# Residue swaps in a nanobody against the nucleoid-associated protein HKN46_06690

Target, nucleoid-associated protein HKN46_06690 (bacterial): MGMRPQDMQRLMQQAQQMQAQLQSAQAELATQEFTGSAGGGVVTATVLGSGKVVSVSIDPSVIDPEDPEMLGDLVTAAVNAAIDNASSAAESQMGGLTDGLDLGGLLG
Starting binder, a nanobody (VHH): EVQLVESGGGLVQAGESLRLSCAASGSSSRFFEMGWYRQPPGKQREGVAAILGKSRTIYAESVKGRFAISKANAKNTVYLQMNSLRPEDTAVYYCKVENRVGDYWGQGTQVTVSS

Modelled complex:
Amino acid sequence: MGMRPQDMQRLMQQAQQMQAQLQSAQAELATQEFTGSAGGGVVTATVLGSGKVVSVSIDPSVIDPEDPEMLGDLVTAAVNAAIDNASSAAESQMGGLTDGLDLGGLLG
Amino acid sequence: EVQLVESGGGLVQAGESLRLSCAASGSSSRFFEMGWYRQPPGKQREGVAAILGKSRTIYAESVKGRFAISKANAKNTVYLQMNSLRPEDTAVYYCKVENRVGDYWGQGTQVTVSS
């Protein structure tokens, strides 16, 4: 069964609406804050959904001059956890938008 | 991919000892934390002991003086020596390791201490 010009136009309009919704969701997400932690909470990091790091909070008890690599690892782990949380939120938000699309017309 | 192999659990009488071991593999990043948590029957998981960095040890108050944590850095292996075991030490014991990428948990090993 071939696709009619009217069906093609409707799919194009739906795709444009989807693109606008995705852009709006990405813009909103880019300014939201997400946190992550490491070492049971001794280091926490806050990032924006855009990926920009806002802050890192470090408990003085894990600052050890004889093991500076531990602090670097803790900070890295906290930032990665915050980024993972932002990615999960983006995935959930985008999943909800794509679930609303009528992909059966395209795949059919 | 990080894999954890736990061993050493079992059934013992109060006052006896067990030694748990956990070997970590599959990561190129250093583990800045290696340790043990436990989940007693019907209770939430709680920390037992950990090594942070090179040699800093942390113990739950309930196990201080009875349990000793150690590691073999060349093998990425952490050990928990559990002496003077009590029925309240009965739990599933979980190995946990953490590196710059994330934390990783073992499958758990049952420790049962009968009175």

Both the structures and the binding effects described here were computed, not measured; they are plausible, but they remain predictions. Residues are numbered sequentially along each chain.

1. The first variant combined F32K, E98I and R100L. In CDR1, F32 lay against the target's D73, L74 and A77. In CDR3, E98 packed on A38 and its side chain hydrogen-bonded to the backbone of G39, while R100 packed on D73 and T76 and made backbone hydrogen bonds to A77 and N80. If I had to sum up the predicted effect of the three swaps in a word, it would be worse, and by a wide margin, so the starting design stayed the template. The model gave no reliable placement for the new side chains. One likely cost is at E98, since isoleucine cannot make the side-chain hydrogen bond to G39.

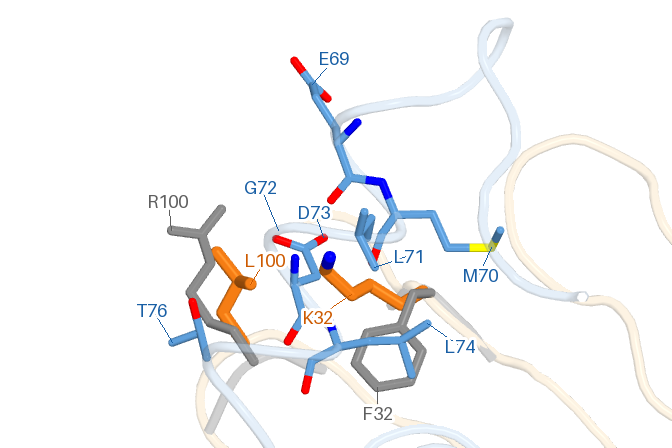
Close-up of F32K and R100L, with the variant laid onto the earlier design's pose; old side chains are gray, new ones orange, and target residues E69, M70, L71, G72, D73, L74 and T76 blue. These views use one predicted model apiece and draw its polar contacts as dashes; a bond that most other predictions lack is treated as absent in the text.

2. Next came K54R with N99V. K54, in CDR2, used its side chain to hydrogen-bond to the backbone of the target's E66, used its own backbone to hydrogen-bond to D67, and packed on D67 as well. N99, in CDR3, made only slight contact with A77. As a result of the two swaps, affinity toward the target was predicted to be lost, and the template was kept. The new pose was too uncertain to read contacts from. Arginine keeps the positive charge of K54 but is bulkier, which may have disturbed a close fit; the pairing leaves N99V equally open to blame.

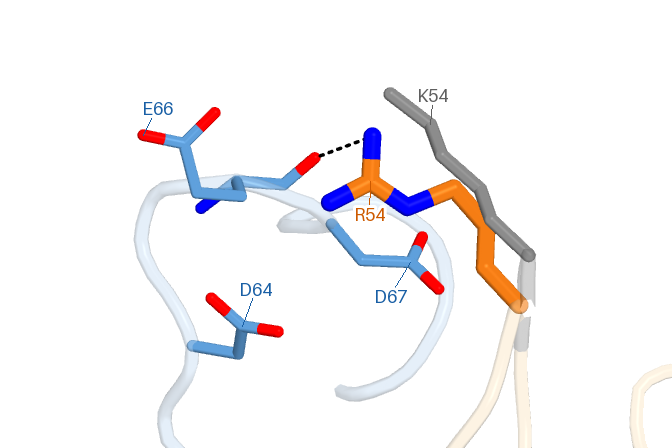
Close-up of K54R, with target residues D64, E66 and D67 drawn.

3. This variant carried R30D, F32M and K54N. R30, in CDR1, formed salt bridges with the target's D67 and E69; F32 sat against D73, L74 and A77; K54 held the backbone of E66 and packed on D67. With these swaps made, binding was predicted to be badly compromised, and the template did not change. No dependable new contacts could be assigned. The plainest inference concerns charge: R30D puts an acid where the target is already acidic, so repulsion probably replaced attraction. How much the other two swaps added is unknown.

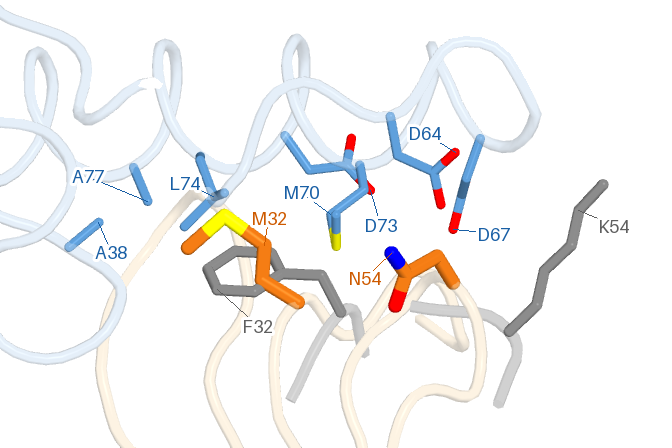
Close-up of F32M and K54N, with the variant laid onto the earlier design's pose and target residues A38, D64, D67, M70, D73, L74 and A77 drawn.

4. R56N was tried alone. R56, in CDR2, reached the backbone of the target's S61 with a side-chain hydrogen bond. After the swap, the binder was predicted to hold on to the target about as tightly as the template does, so R56 was retained. N56 made no steady contact of its own. Elsewhere, L52 now packed on V42, while K54 lost its hydrogen bond to the backbone of E66. The R56 hydrogen bond was probably worth little overall, perhaps because its loss was offset by the new nonpolar contact.

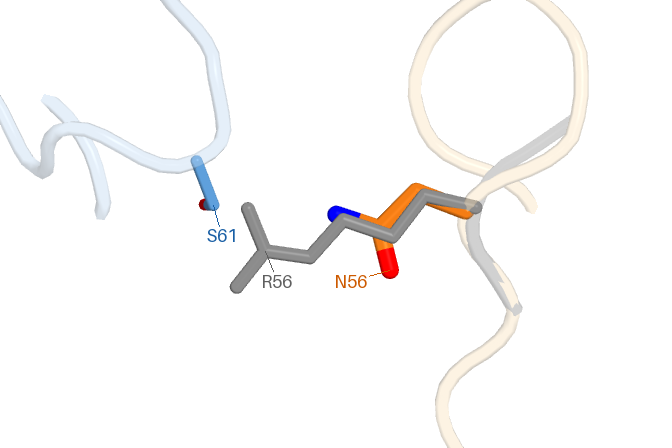
Close-up of R56N, with the old binder laid onto the new pose and target residue S61 drawn.

5. The following variant joined F32Y to R100V. F32 was packed on D73, L74 and A77 of the target's helix, and R100 lay against D73 and T76, with backbone hydrogen bonds to A77 and N80. The predicted effect of the pair was that binding gets weaker, and the template stood. The modelled pose was not firm enough to show what either new side chain touched. Tyrosine would bring a polar hydroxyl close to nonpolar L74 and A77, a possible cost, but the pair cannot say which swap mattered.

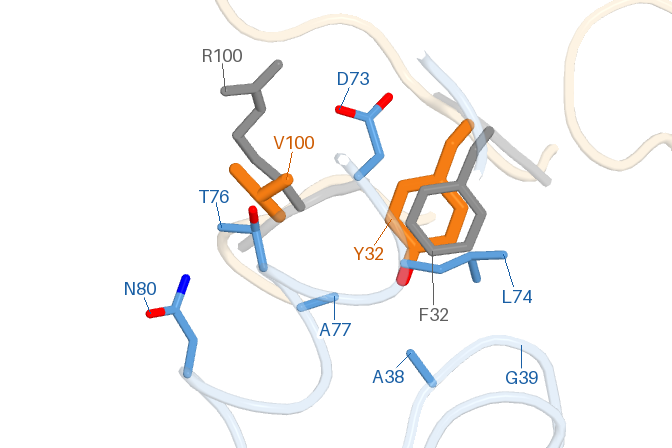
Close-up of F32Y and R100V, with target residues A38, G39, D73, L74, T76, A77 and N80 drawn.

6. Three neighbors in CDR3 changed together: N99W, R100M and V101L. N99 grazed the target's A77, V101 grazed N80, and R100 made the packing and backbone hydrogen bonds already described. In a word, the computed effect was worse, and heavily so; none of the three was carried forward. The model again gave no trustworthy placement. The large tryptophan may not fit where asparagine made so little contact, though this is only a guess with three swaps made at once.

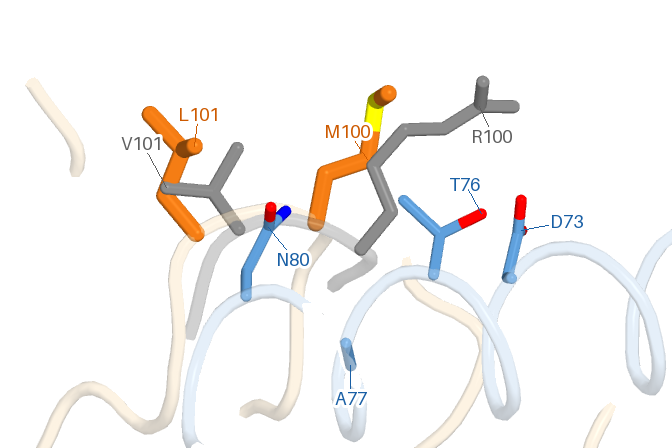
Close-up of R100M and V101L, with the variant laid onto the earlier design's pose and target residues D73, T76, A77 and N80 drawn.

7. E33F was a single swap in CDR1. E33 had only brushed G39, in a loop of the target. As a result of the change, affinity toward the target was predicted to be gained, and the design with F33 became the template. F33 packed on both G39 and G40. L52 also came to rest on V42, while K54 lost its side-chain hydrogen bond to the backbone of E66. The probable reason is that a nonpolar aromatic ring covers the exposed glycines better than a charged glutamate does.

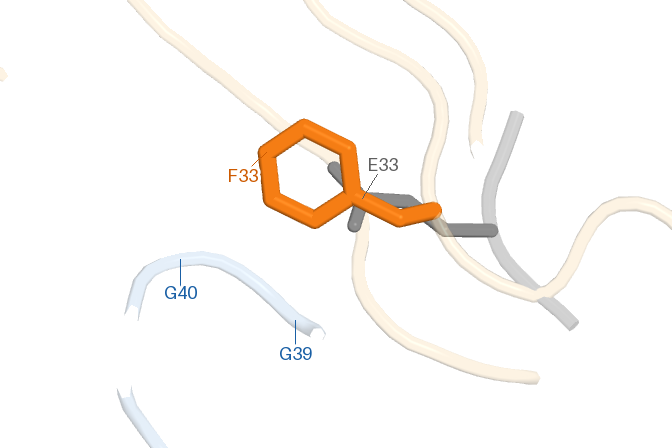
Close-up of E33F, with target residues G39 and G40 drawn.

8. On that template, F33M was paired with R56I. F33 was packed on G39 and G40, and R56 hydrogen-bonded through its side chain to the backbone of S61. With both swaps in place, binding was predicted to be compromised, so F33 and R56 both stayed. M33 only skimmed the two glycines, and I56 made faint contact with S61 and M70, although L52 gained packing on G39. A flexible methionine probably covers the glycines less well than a flat ring, but R56I may have contributed to the loss.

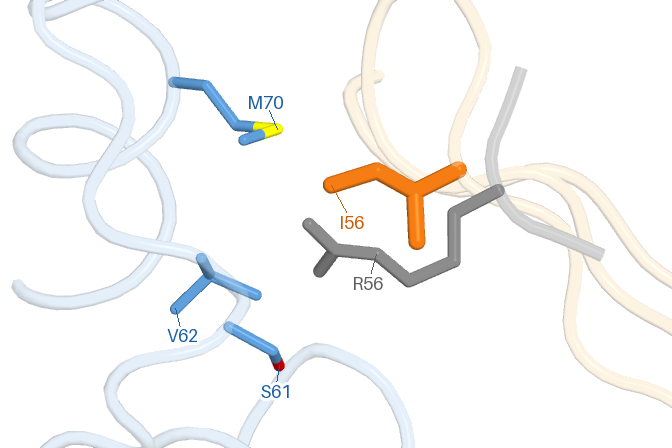
Close-up of R56I, with target residues S61, V62 and M70 drawn.

9. Here F32A, R56I and I58K were made together. F32 packed on D73, L74 and A77; R56 bonded to the backbone of S61; I58, in CDR2, had no steady contact. After the three swaps, the binder was predicted to hold on to the target more tightly than the template does, and all three were carried forward. A32 kept only L74, I56 packed on M70, and K58 packed on V42 and hydrogen-bonded to S61. K54 regained its bonds to E66 and D67, whereas R30 lost its salt bridge with D67 and its packing on M70. K58's new contacts offer a reasonable explanation, but the gain belongs to the trio.

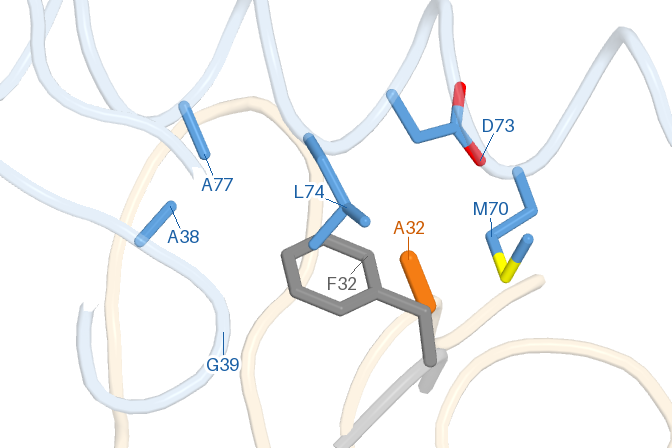
Close-up of F32A, with target residues A38, G39, M70, D73, L74 and A77 drawn.

10. The next variant put three original residues back, through A32F, F33E and I56R, while K58 remained. In the template, A32 packed on L74, F33 on G39 and I56 on M70. The swaps were predicted to make binding weaker, and the template was left as it was. F32 again covered D73, L74 and A77, E33 still touched G39, and R56 recovered its bond to the backbone of S61. However, L52 lost G39, and K54 lost its hydrogen bonds to E66 and D67. Those losses probably outweighed the wider contact from F32, and K58 alone did not make up for them.

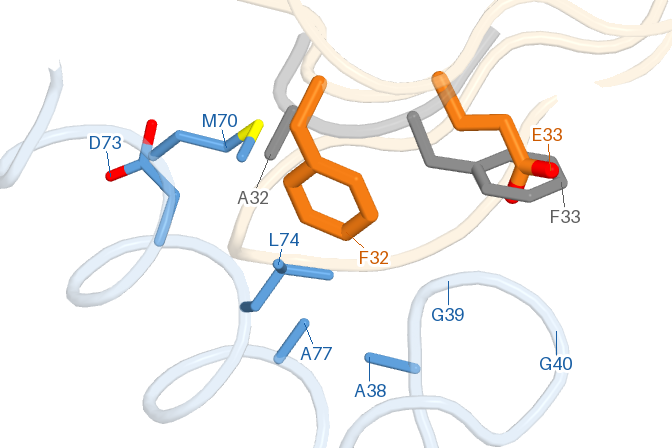
Close-up of A32F and F33E, with target residues A38, G39, G40, M70, D73, L74 and A77 drawn.

11. R30L, L52Y and E98V were then combined. R30 held a salt bridge with D73, L52 packed on G39 and L74, and E98 packed on A38 and bonded to the backbone of G39. Summed up in a word, the predicted result was worse, and none of the swaps was kept. Y52 made a rich set of contacts: a side-chain hydrogen bond to the backbone of G39, and packing on G39, V42, V62 and M70. K58 also gained a salt bridge with D59. But L30 touched nothing steadily, V98 only grazed L74 and A77, and R100 lost its backbone bond with A77. Giving up the charged contact at 30 and the polar one at 98 probably cost more than Y52 returned.

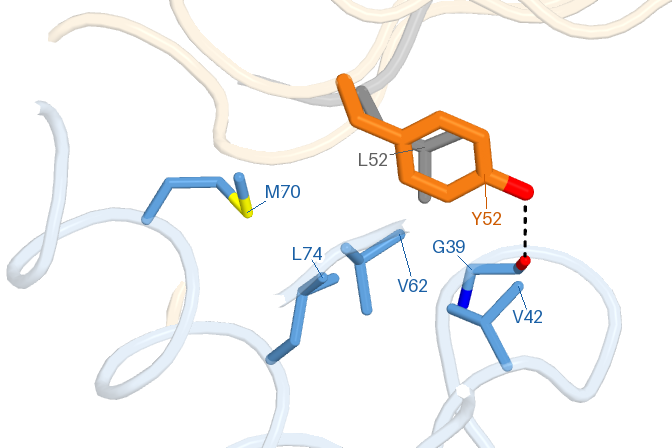
Close-up of L52Y, with target residues G39, V42, V62, M70 and L74 drawn.

12. This variant brought in F33L, L52T and I56F. F33 rested on G39, L52 on G39 and L74, and I56 on M70. As a result, affinity toward the target was predicted to be lost, by a large amount, and the template was retained. L33 still packed on G39, T52 added a side-chain hydrogen bond to that residue's backbone, and F56 moved onto V42, S61 and V62. R30 gained a salt bridge with D67, but K54 lost all its contacts with E66 and D67. The larger ring at 56 may have pushed CDR2 out of place, though no single swap can be held responsible.

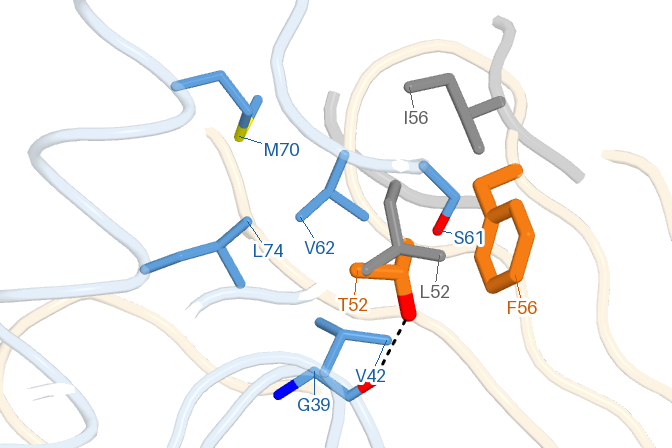
Close-up of L52T and I56F, with target residues G39, V42, S61, V62, M70 and L74 drawn.

13. R30K, I56V and N99I came next. R30 was salt-bridged to D73, I56 packed on M70, and N99 barely met A77. With the three in place, binding was predicted to be compromised, so the template went on unchanged. K30 turned to E69, packing on it and forming a salt bridge; V56 kept M70; I99 still made only marginal contact with A77. A32 gained D73, but R100 lost its backbone hydrogen bond with A77. That lost bond is the one visible deficit besides the salt bridge to D73, and it may not explain the whole result.

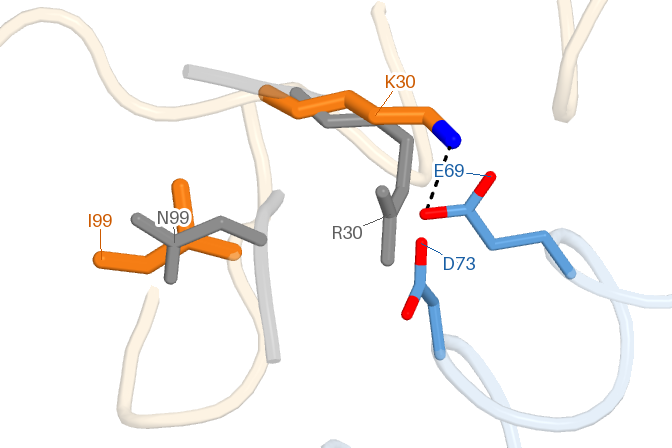
Close-up of R30K and N99I, with target residues E69 and D73 drawn.

14. G53Y was made on its own. G53, in CDR2, came only lightly near the target's D67 and M70. After the swap, the binder was predicted to hold on to the target far more loosely than the template does, and G53 was kept. The new pose was too unsure to yield contacts. The simplest inference is size: a bulky ring probably does not fit where a residue with no side chain sat close to the target.

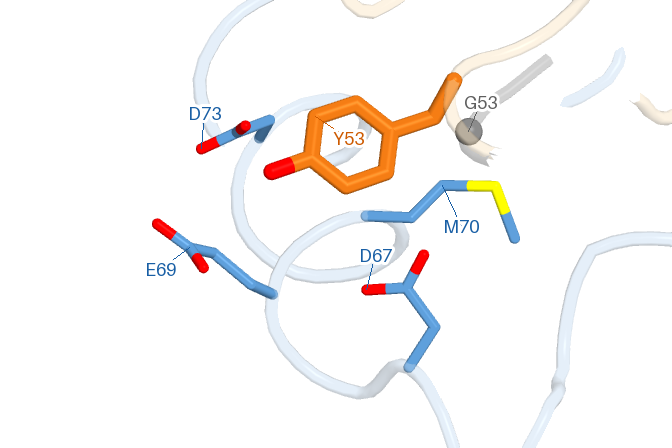
Close-up of G53Y, with target residues D67, E69, M70 and D73 drawn.

15. F33G and G53S were tested together. F33 packed on G39, while G53 had only passing contact with D67 and M70. The predicted effect was that binding gets much weaker, and neither swap was adopted. S53 actually gained contacts, hydrogen-bonding to D64 and packing on D64 and D67, but G33 merely grazed M70 and L74. I56 lost M70, K58 lost its hydrogen bond to S61, and R100 lost its backbone bond with A77. Removing the aromatic side chain at 33 probably left G39 uncovered, though a share of the harm from G53S cannot be excluded.

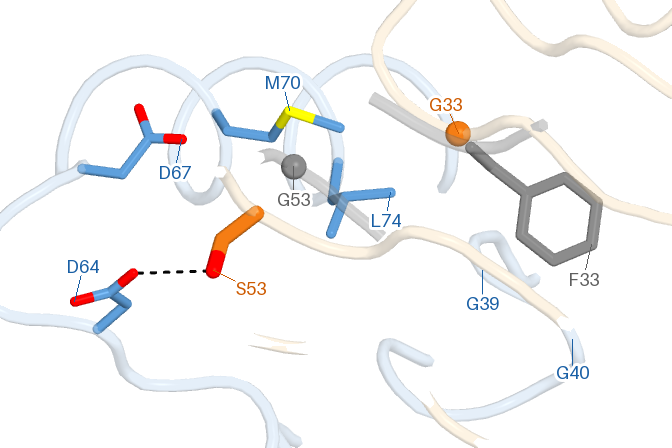
Close-up of F33G and G53S, with target residues G39, G40, D64, D67, M70 and L74 drawn.

16. R100V was now made alone. R100 packed on D73 and T76, and its backbone hydrogen-bonded to A77 and N80. In a word, the predicted effect was neutral, and R100 stayed in the template. V100 kept the packing on D73 and T76 and the backbone bond to N80, losing only the one with A77. Most of this residue's contacts seem not to need arginine's charge, which would explain the small effect.

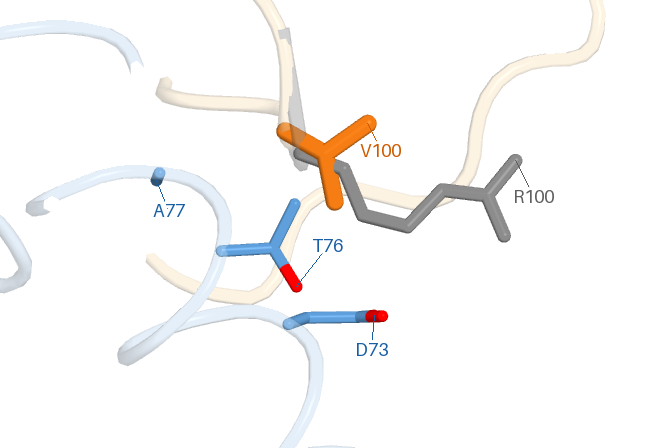
Close-up of R100V, with target residues D73, T76 and A77 drawn.

17. L52Y returned, this time with D103G. L52 packed on G39 and L74; D103, in CDR3, had no steady contact with the target. As a result of the pair, affinity toward the target was predicted to be gained, and both swaps entered the template. Y52 hydrogen-bonded through its side chain to the backbone of G39 and packed on G39, V42, V62 and M70. A32 gained M70 and K58 a salt bridge with D59, while I56 gave up M70. G103 touched nothing steadily either. Tyrosine's larger, partly polar ring is the likelier source of the gain, but D103G was not tested separately.

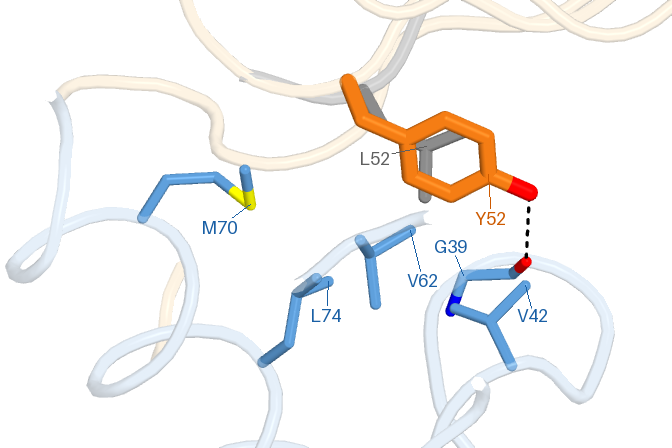
Close-up of L52Y, with target residues G39, V42, V62, M70 and L74 drawn.

18. R30K was made by itself on this template. R30 packed on E69 and formed salt bridges with both E69 and D73. With lysine there instead, binding was predicted to be left untouched, and R30 was kept. K30 held the salt bridge with E69 but not the one with D73. Keeping a positive charge beside these acids was probably enough.

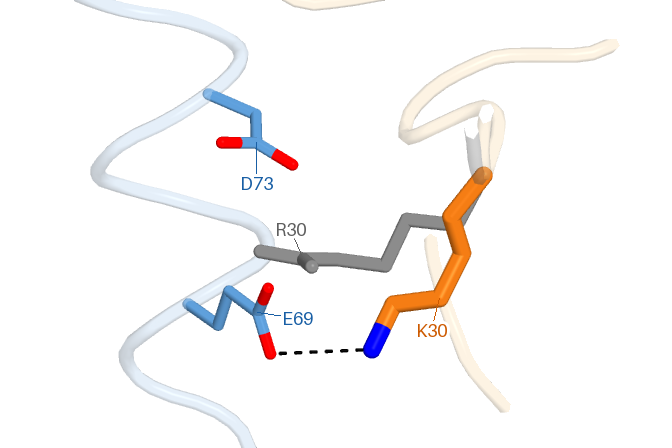
Close-up of R30K, with target residues E69 and D73 drawn.

The overall best was therefore the template from the seventeenth variant, predicted to bind far better than the starting design, with moderate confidence in its modelled interface. It differs from the start by F32A, E33F, L52Y, R56I, I58K and D103G.

Final design: EVQLVESGGGLVQAGESLRLSCAASGSSSRFAFMGWYRQPPGKQREGVAAIYGKSITKYAESVKGRFAISKANAKNTVYLQMNSLRPEDTAVYYCKVENRVGGYWGQGTQVTVSS

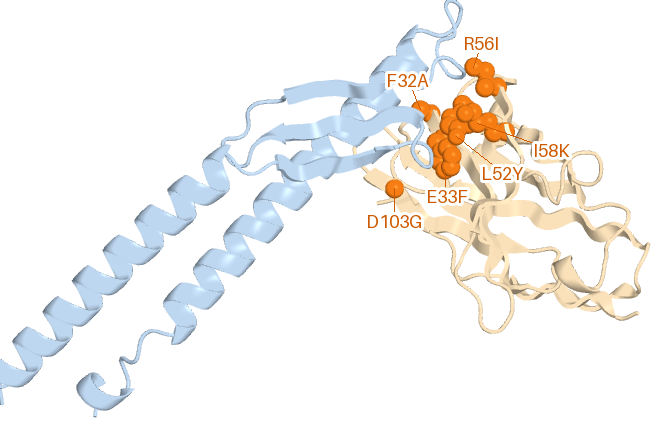
The whole final complex, with the target in pale blue, the binder in pale orange, and the side chains that differ from the start as orange spheres.

What the predictions favor for this target is an aromatic, hydrogen-bonding center with positive charge around it. Position 33 wants an aromatic residue over G39: phenylalanine was predicted to beat glutamate in a direct swap, and methionine, leucine and glycine appeared only in combinations that ranked lower. Position 52 favors tyrosine, which can pack on G39, V42, V62 and M70 while bonding to the backbone of G39, although its predicted gain came alongside D103G.

The target's acidic residues call for basic partners. Position 30 accepts arginine or lysine near E69 and D73; aspartate and leucine occurred only in losing combinations. Lysine at 54 serves D67, and both replacements tried there came in variants that ranked lower. Lysine at 58 can reach D59 and S61, though it arrived as part of a trio. At 98, glutamate is worth keeping despite its negative charge, because its side chain bonds to the backbone of G39; isoleucine and valine cannot do this, and both featured in predicted losses.

Some positions are more permissive. Alanine is enough at 32 in the best design, isoleucine is acceptable at 56, and valine was predicted to match arginine at 100, where backbone contacts do much of the work. The clearest thing to avoid is bulk at 53, where tyrosine alone was predicted to be very costly; glycine is the safe choice. Nonpolar replacements at 99 also appeared only in variants that ranked lower, but always with other swaps, so the case against them is unproven.